Student: Which surface does this minibinder cover? The target is a sulfurtransferase from Diptera.

Target sequence: MKRVYHTSTLLSIVGRRLLQAQQQQAPHNRVTKSISYALRSLAKMATYEEIKDVPNHPEVYLIDVRNKDELASTGAIPASINIPLPELEAAFKMPDNDFKTNFNRPKPTEETVLIFSCLKGGRAQKAADMAVEKGFKNAKPYPGSWTEWAQKEGL

Starting binder: VSAAKRAQARLFWKVLDEQDRREVRQAVRDYRREHPGASREEAFVAVMMELIRLMARAFGLPTEPFQ

In silico complex, binder last:
């Protein structure tokens, strides 16, 4: 059997982090919280296939957090709504009627699936993190964002 | 290499400390010796995804999202 040297190194990392996590002596076990949170966040990422199916799921909110001029330049993903990242927190705080007026959609609830997109994924991740902090249980990024969408759609 | 895997690898890299990162860099060098045709990016993503799967298993989380 061929020896796999990189796996032995990776197991060392895992063992060290497991030992640190089992030491629950501090009020904030930053290592355990950081690792577990990161893993759960990574598991929730949206794929191109999920985004392509969004028009068949009108209950899902696909939110493009790019600025309006970026969308004017490239176009938008079908069924998306545009809420620029600097305006996102205010959008989630506004009254339901104001949200409906501004975006022609009901204000999402904590149970609504929110998928965030941008140009290359960075802003989308920030938007998803902020949404989770605000109590949205099913918020996640589309990491490929417009760049991947355009490539796969031949644009 | 899928955009999701590339993003997962890069995001998890940010939660690693410098000791972990040094060991990941060594694992990438080892991976490339074991897989001579792999680009640097391919090797990095492969190593990080393996680390993520091992970590998820160790922390009692599903590994299927990281296949």

Tutor: Mostly the helices near the target's N-terminus. Target Leu10, Ile13, Val14, Leu18, Ile35, Leu39 and Leu42 form a hydrophobic surface, bordered by polar His6 and Thr7 and positively charged Arg16 and Arg17. The structures, and every verdict on binding, are computed rather than measured.

Student: Is Val15→Ala/Ala58→Arg/Phe66→Met in the binder a predicted upgrade? The old residues touch target Ala38, Leu18, and Leu42 and Ala43, respectively.

Tutor: No, it's a large predicted downgrade, with no reliable binding pose. Two nonpolar side chains shrink and a charge arrives beside a leucine, so several causes are plausible.

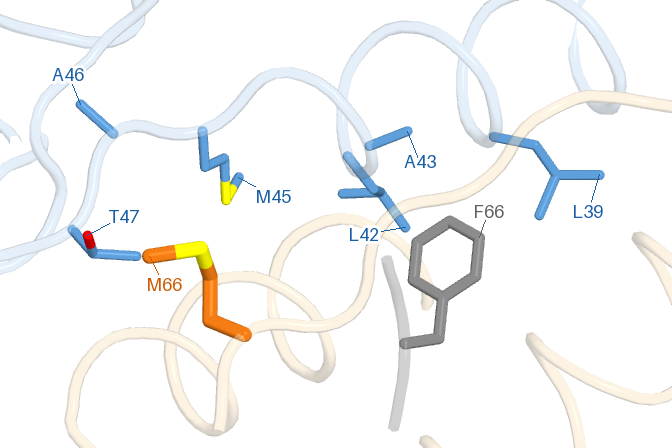
Phe66→Met laid onto the earlier pose near target Leu42 and Ala43, with the old side chain gray, the new one orange and target residues blue. Only one of the repeated predictions is pictured each time, with dashes for its possible hydrogen bonds; the description keeps to bonds found in a majority of the models.

Student: Does Glu50→Leu/Phe59→Glu improve binding? Glu50 hydrogen-bonds to target His6 and Thr7 and touches Leu10; Phe59 lies against target Leu18, Ala21 and Ile35.

Tutor: No, it's predicted to bind worse. Leu50 keeps target Leu10 but cannot make the hydrogen bonds, while Glu59 meets only target Leu39. Either the lost bonds or a charge on hydrophobic surface could be responsible.

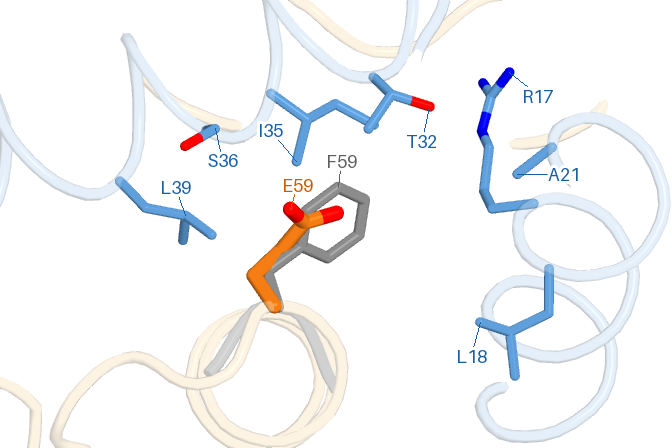
Phe59→Glu with target Leu18, Ala21, Ile35 and Leu39.

Student: Say what Ala3→Ile/Asp20→Lys/Leu51→Tyr does to the interaction. Ala3 touches target Glu148, Asp20 forms salt bridges with target Arg16 and Arg17, and Leu51 meets target Leu10 and Ile13.

Tutor: It loosens the modelled interaction greatly, leaving the binder's placement uncertain. A lysine facing arginines probably turns attraction into repulsion, though the other substitutions may contribute.

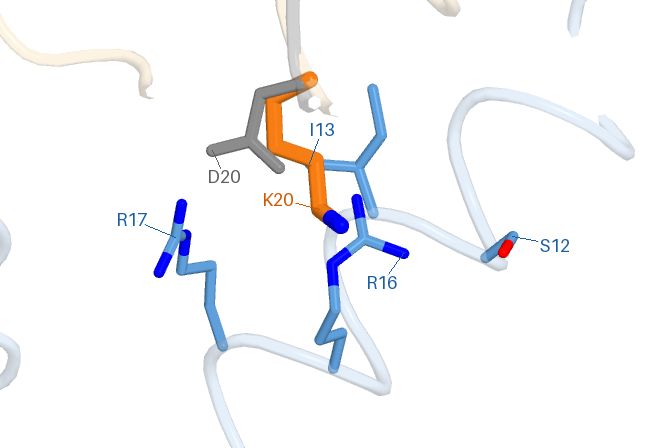
Asp20→Lys laid onto the earlier pose near target Arg16 and Arg17.

Student: Is Glu50→Trp/Phe66→Met an upgrade? Glu50 bonds to target His6 and Thr7, and Phe66 rests on target Leu42 and Ala43.

Tutor: No, it's a large predicted downgrade, and no dependable pose emerges. Tryptophan is bulky and cannot accept hydrogen bonds as glutamate does, but losing the ring at 66 could matter too.

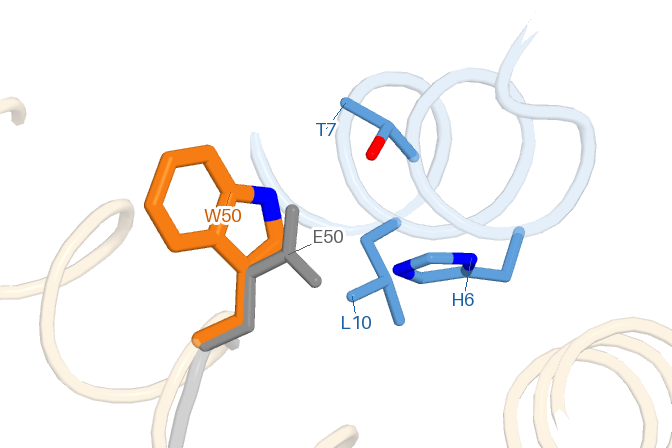
Glu50→Trp laid onto the earlier pose near target His6, Thr7 and Leu10.

Student: Does Phe12→Trp/Glu34→Arg help? Phe12 sits among target Ile35, Ala38, Leu39 and Leu42, and Glu34 hydrogen-bonds to target His6 and the nearby backbone.

Tutor: No, predicted binding is far worse, with no trustworthy arrangement. The larger ring may not fit, and arginine cannot replace glutamate as a hydrogen-bond acceptor.

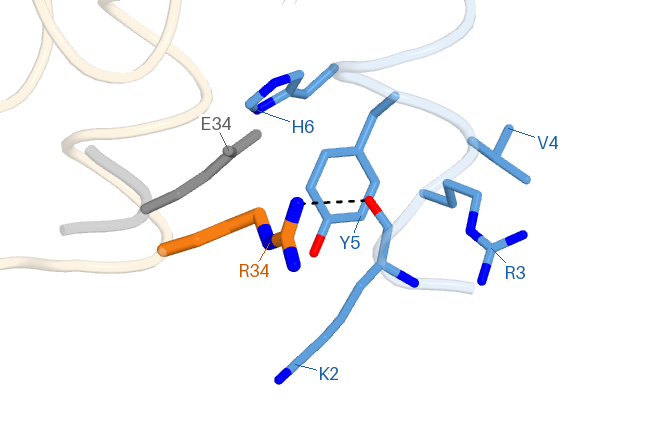
Glu34→Arg with target Lys2, Val4, Tyr5 and His6.

Student: What does Leu11→Glu/Leu51→Phe/Phe59→Leu do? Leu11 touches target Leu42 and Met45, Leu51 target Leu10 and Ile13, and Phe59 target Leu18, Ala21 and Ile35.

Tutor: It tightens the predicted interaction, and this variant becomes the best design so far. Phe51 keeps the old contacts and adds target Val14. Glu11 keeps its neighbours and reaches target Gln125, though it sits near the like charge of target Asp129. Leu59 moves to target Ser36. Fuller hydrophobic packing at 51 is a plausible reason, but no substitution is tested alone.

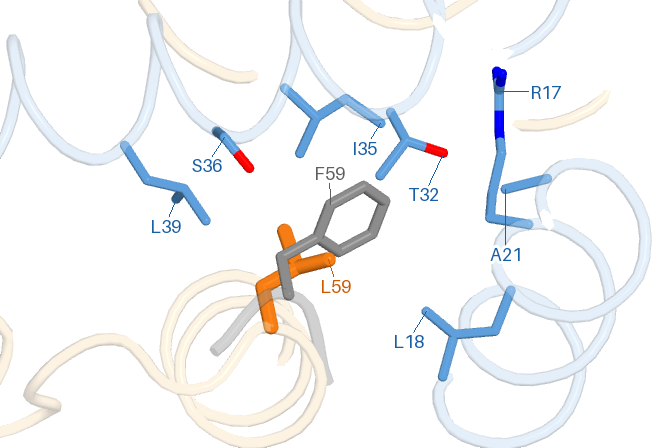
Phe59→Leu with target Leu18, Ala21, Ile35 and Ser36.

Student: Building on that, is Phe12→Leu/Met55→Phe an upgrade? Phe12 contacts target Ile35, Leu39 and Leu42; Met55 contacts target Val14 and Ile35.

Tutor: No, it's a steep predicted downgrade, without a credible pose. Both remain hydrophobic, so shape probably matters: leucine may leave a gap, or a rigid ring may crowd the space that flexible methionine fills.

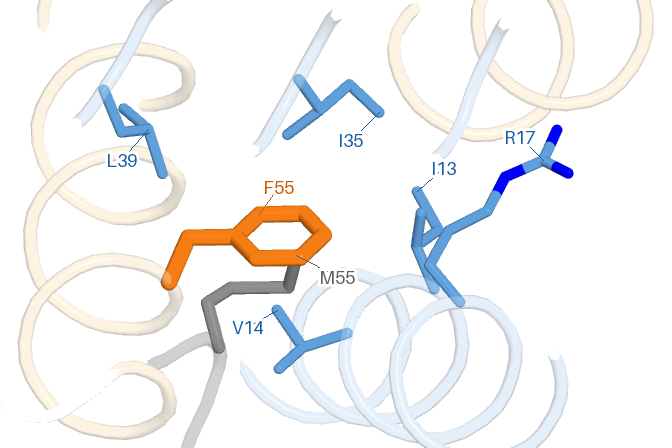
Met55→Phe with target Val14, Ile35 and Leu39.

Student: Does Asp17→Gln/Phe66→Ile improve binding? Asp17 pairs with target Arg17, and Phe66 covers target Leu42 and Ala43.

Tutor: No, it's expected to bind far worse, and its position is unresolved. Glutamine gives up the charge and isoleucine the broad aromatic face; either loss might explain it.

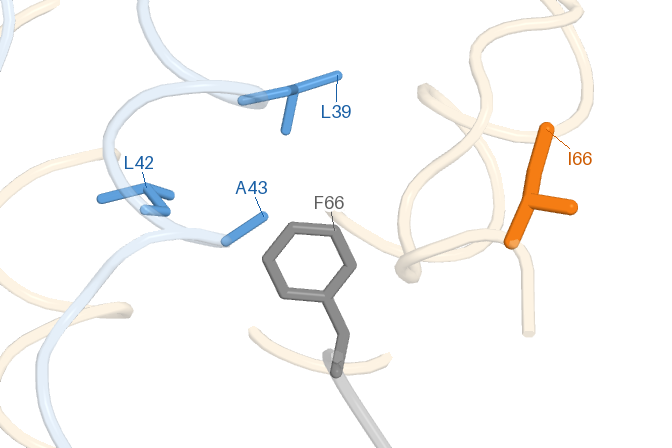
Phe66→Ile laid onto the earlier pose near target Leu39, Leu42 and Ala43.

Student: Say what Asp17→Glu/Asp20→Gln/Asp30→Ile does. Asp17 pairs with target Arg17, Asp20 with target Arg16 and Arg17, and Asp30 touches target Tyr5 and His6.

Tutor: It loosens the computed interaction sharply, and no convincing pose remains. Two negative charges disappear, and removing the one facing the arginines seems especially likely to hurt.

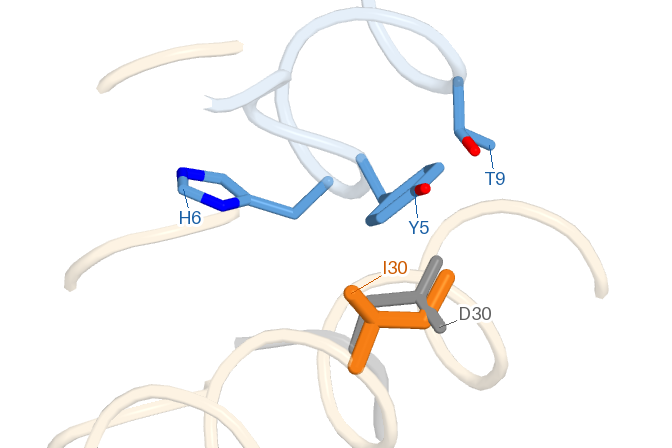
Asp30→Ile laid onto the earlier pose near target Tyr5, His6 and Thr9.

Student: Is Phe12→His/Phe66→Leu an upgrade? Both rings touch target Leu42, with Phe12 also on target Ile35 and Leu39, and Phe66 on target Ala43.

Tutor: No, it's a major predicted downgrade, with the docking left in doubt. Histidine is more polar and leucine smaller, which probably weakens the hydrophobic cover around target Leu42.

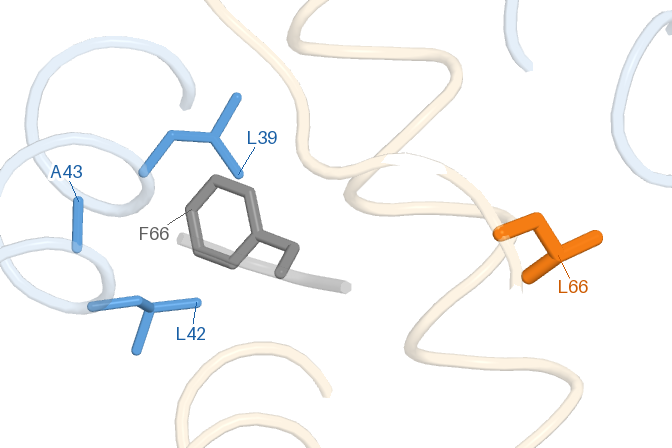
Phe66→Leu laid onto the earlier pose near target Leu39, Leu42 and Ala43.

Student: Does Ile52→Ala/Phe66→Tyr bind better? Ile52 touches target Leu39, and Phe66 target Leu42 and Ala43.

Tutor: No, predicted binding falls a long way, with no reliable placement. Tyrosine keeps the ring, but its hydroxyl may fit poorly, or alanine may leave a cavity.

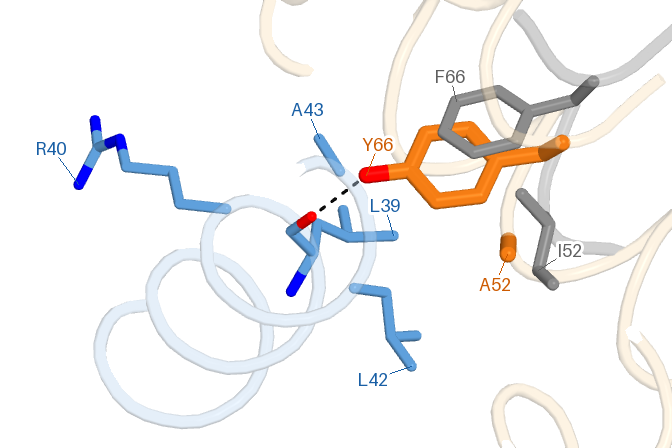
Ile52→Ala/Phe66→Tyr with target Leu39, Leu42 and Ala43.

Student: What does Ala4→Leu/Asp20→Glu do? Ala4 only grazes target Met45 and Pro143, while Asp20 pairs with target Arg16 and Arg17.

Tutor: It tightens the predicted interaction greatly, giving a new best design so far. Leu4 settles against target Met45. Glu20 keeps the salt bridge to target Arg17 and touches target Ile13, though it lets go of target Arg16, and binder Asp17 loses its own salt bridge. Binder Met55 and Leu59 gain target Leu39 and Ile35, respectively. The longer side chains probably improve packing while preserving the charge, but the credit can't be divided.

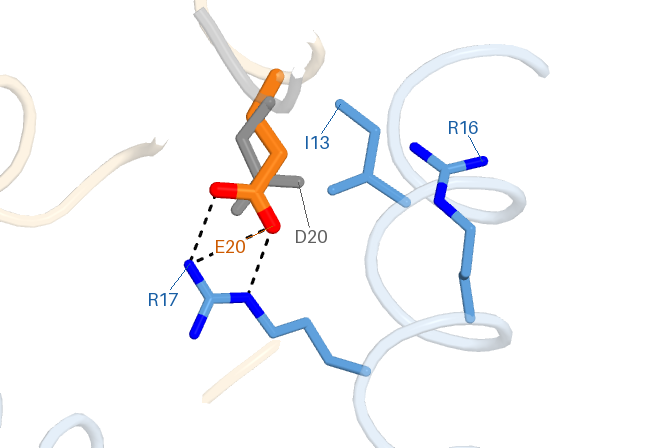
Asp20→Glu with target Ile13, Arg16 and Arg17.

Student: From that design, is Leu4→Tyr/Leu59→Val an upgrade? Leu4 rests on target Met45, and Leu59 on target Ile35.

Tutor: No, it's a large predicted downgrade. Tyr4 hydrogen-bonds to the backbone of target Ala43 and Met45 and reaches target Ala46 and Thr47, while Val59 only skims target Ile35, Ser36 and Leu39. Valine may be too short, and the new bonds don't rescue the variant.

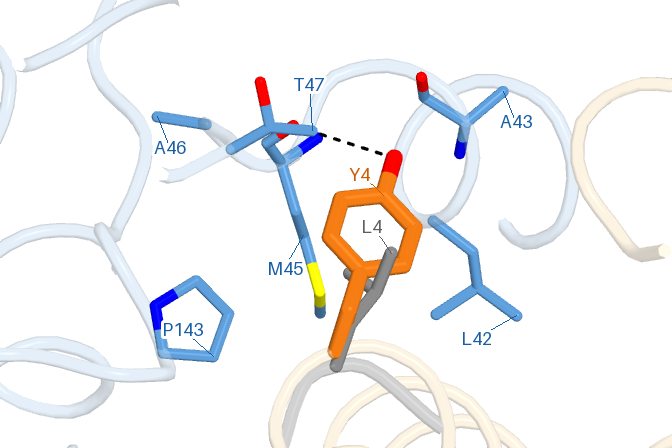
Leu4→Tyr with target Ala43, Met45, Ala46 and Thr47.

Student: Does Gln8→Ala/Phe12→Arg/Leu61→Ile help? Gln8 hydrogen-bonds to the backbone of target Leu42, Phe12 sits among target Ile35, Leu39 and Leu42, and Leu61 touches target Ser36 and Leu39.

Tutor: No, modelled binding is far worse, and the pose is uncertain. Likely costs are the missing hydrogen bond and a charge placed in a hydrophobic cluster.

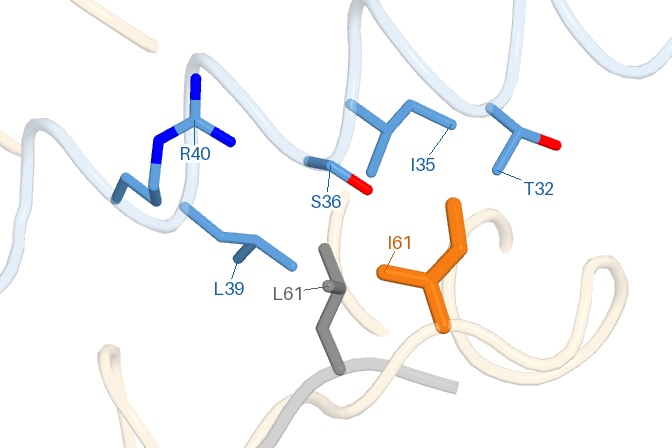
Leu61→Ile with target Ser36, Leu39 and Arg40.

Student: Say what Leu4→Trp/Glu50→Phe/Ile52→Asp does. Leu4 meets target Met45, Glu50 bonds to target His6 and Thr7, and Ile52 now touches target Leu42.

Tutor: It loosens the predicted interaction severely, with no dependable fit. The chemistry looks mismatched twice: a nonpolar ring faces hydrogen-bonding partners, and an acid faces leucine. Tryptophan's bulk may add to that.

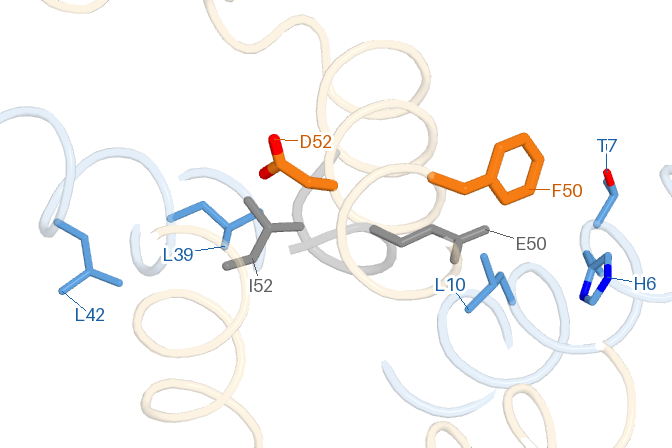
Glu50→Phe/Ile52→Asp with target His6, Thr7, Leu10 and Leu42.

Student: Is Phe12→Glu/Leu54→Met/Ala56→Met an upgrade? Phe12 contacts target Ile35, Leu39 and Leu42, Leu54 contacts target Leu10 and Leu11, and Ala56 just brushes target Leu39.

Tutor: No, it's a large predicted downgrade, and the binder shifts. Glu12 pairs with target Arg17, Met54 adds target Thr7 and Val14, and Met56 meets target Ile35, Ala38 and Leu39. Binder Leu4 and Ala7 leave target Met45. Losing the ring probably unseats the first helix.

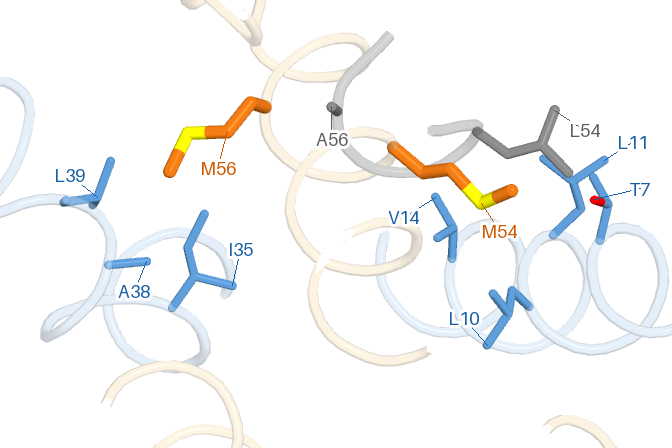
Leu54→Met/Ala56→Met with target Leu10, Leu11, Ile35 and Leu39.

Student: Does Val15→Ile/Asp30→Asn improve binding? Val15 is at the fringe of target Arg17, Ile35 and Ala38, and Asp30 touches target Tyr5 and His6.

Tutor: No, it's predicted to bind far worse. Ile15 reaches target Ile35 while binder Phe12 loses it, and Asn30 keeps only target His6. Isoleucine may displace the ring, but the contacts don't fully explain so large a drop.

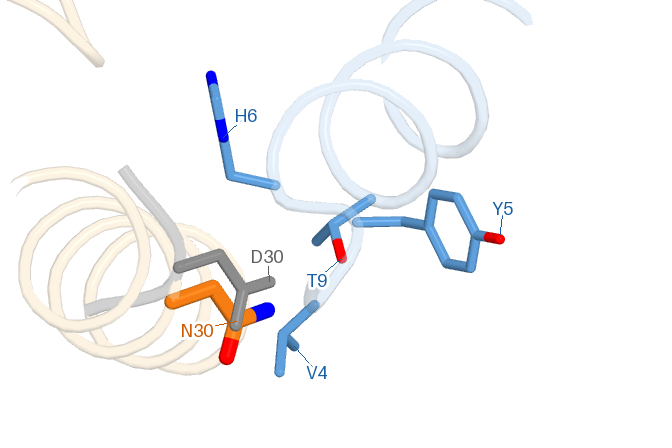
Asp30→Asn with target Tyr5, His6 and Thr9.

Student: What does Glu11→Lys/Val15→Met do? Glu11 touches target Leu42, Met45 and Gln125 and lies near target Asp129; Val15 has only glancing contacts.

Tutor: It loosens the predicted interaction, even though Lys11 keeps those neighbours and forms a salt bridge with target Asp129. Met15 reaches target Ala38, and binder Gln8 loses its packing against target Leu42. Extra bulk at 15 may disturb the helix, though lysine can't be ruled out.

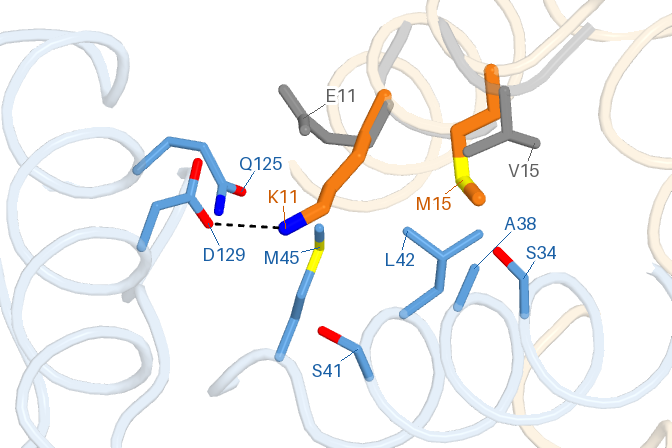
Glu11→Lys/Val15→Met with target Ala38, Leu42, Gln125 and Asp129.

Student: Is Tyr31→Lys/Ala58→Ile/Leu61→Val an upgrade? Tyr31 touches target His6, Ala58 target Leu18, and Leu61 target Ser36 and Leu39.

Tutor: No, it's a large predicted downgrade. Neither Lys31 nor Ile58 holds a lasting contact, Val61 trades target Ser36 for Arg40, and binder Asp30 loses target His6. Weaker cover of that histidine, or a poor fit at 58, may be responsible.

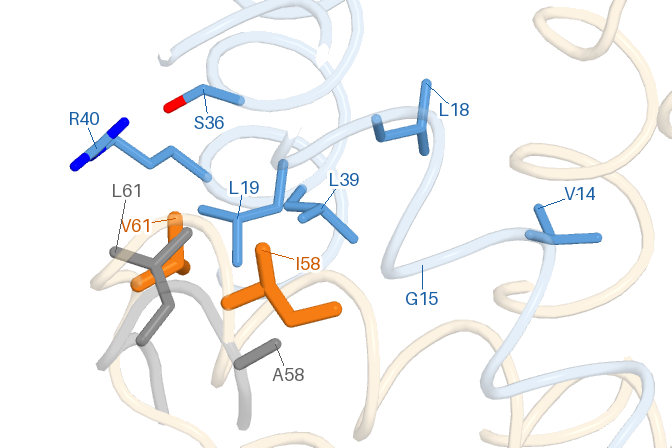
Ala58→Ile/Leu61→Val with target Leu18, Ser36, Leu39 and Arg40.

Student: Which design comes out best overall?

Tutor: The one carrying Ala4→Leu/Leu11→Glu/Asp20→Glu/Leu51→Phe/Phe59→Leu. It is predicted to bind far better than the start, with a confidently modelled interface.

Final binder: VSALKRAQAREFWKVLDEQERREVRQAVRDYRREHPGASREEAFVAVMMEFIRLMARALGLPTEPFQ

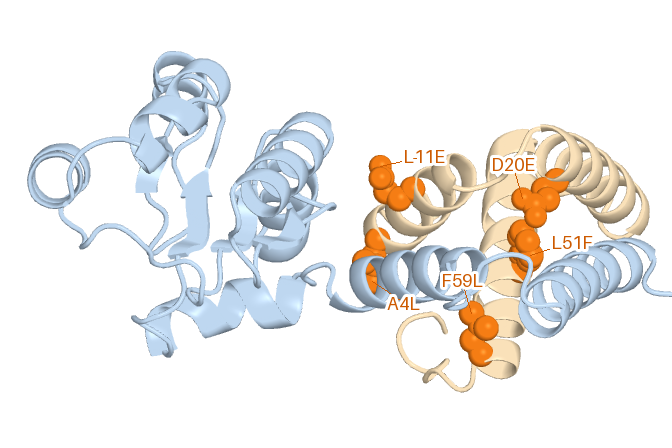
The whole final complex, target pale blue and binder pale orange, with side chains that differ from the start as orange spheres.

Student: What does this target want from a binder?

Tutor: The predictions favor well-fitted hydrophobic side chains across its helices. Binder Phe12 and Phe66, with Ile52 and Leu61, cover the patch around target Leu39 and Leu42. Phe51, Leu54 and Met55 cover target Leu10 through Val14, while Leu4 meets target Met45 and Leu59 meets target Ile35.

At the edges, they favor acids: binder Glu20 and Glu23 facing target Arg17 and Arg16, and Glu34 and Glu50 hydrogen-bonding around target His6, beside binder Asp30 and Tyr31. Binder Gln8 supplies a hydrogen bond to the target's backbone.

They argue against replacing the phenylalanines at binder positions 12 and 66, removing the acids at 20, 30, 34 or 50, putting charges on the hydrophobic patch, and enlarging 15 or 58. Every variant combines substitutions, so these preferences are inferences, and a new hydrogen bond or salt bridge doesn't guarantee better predicted binding.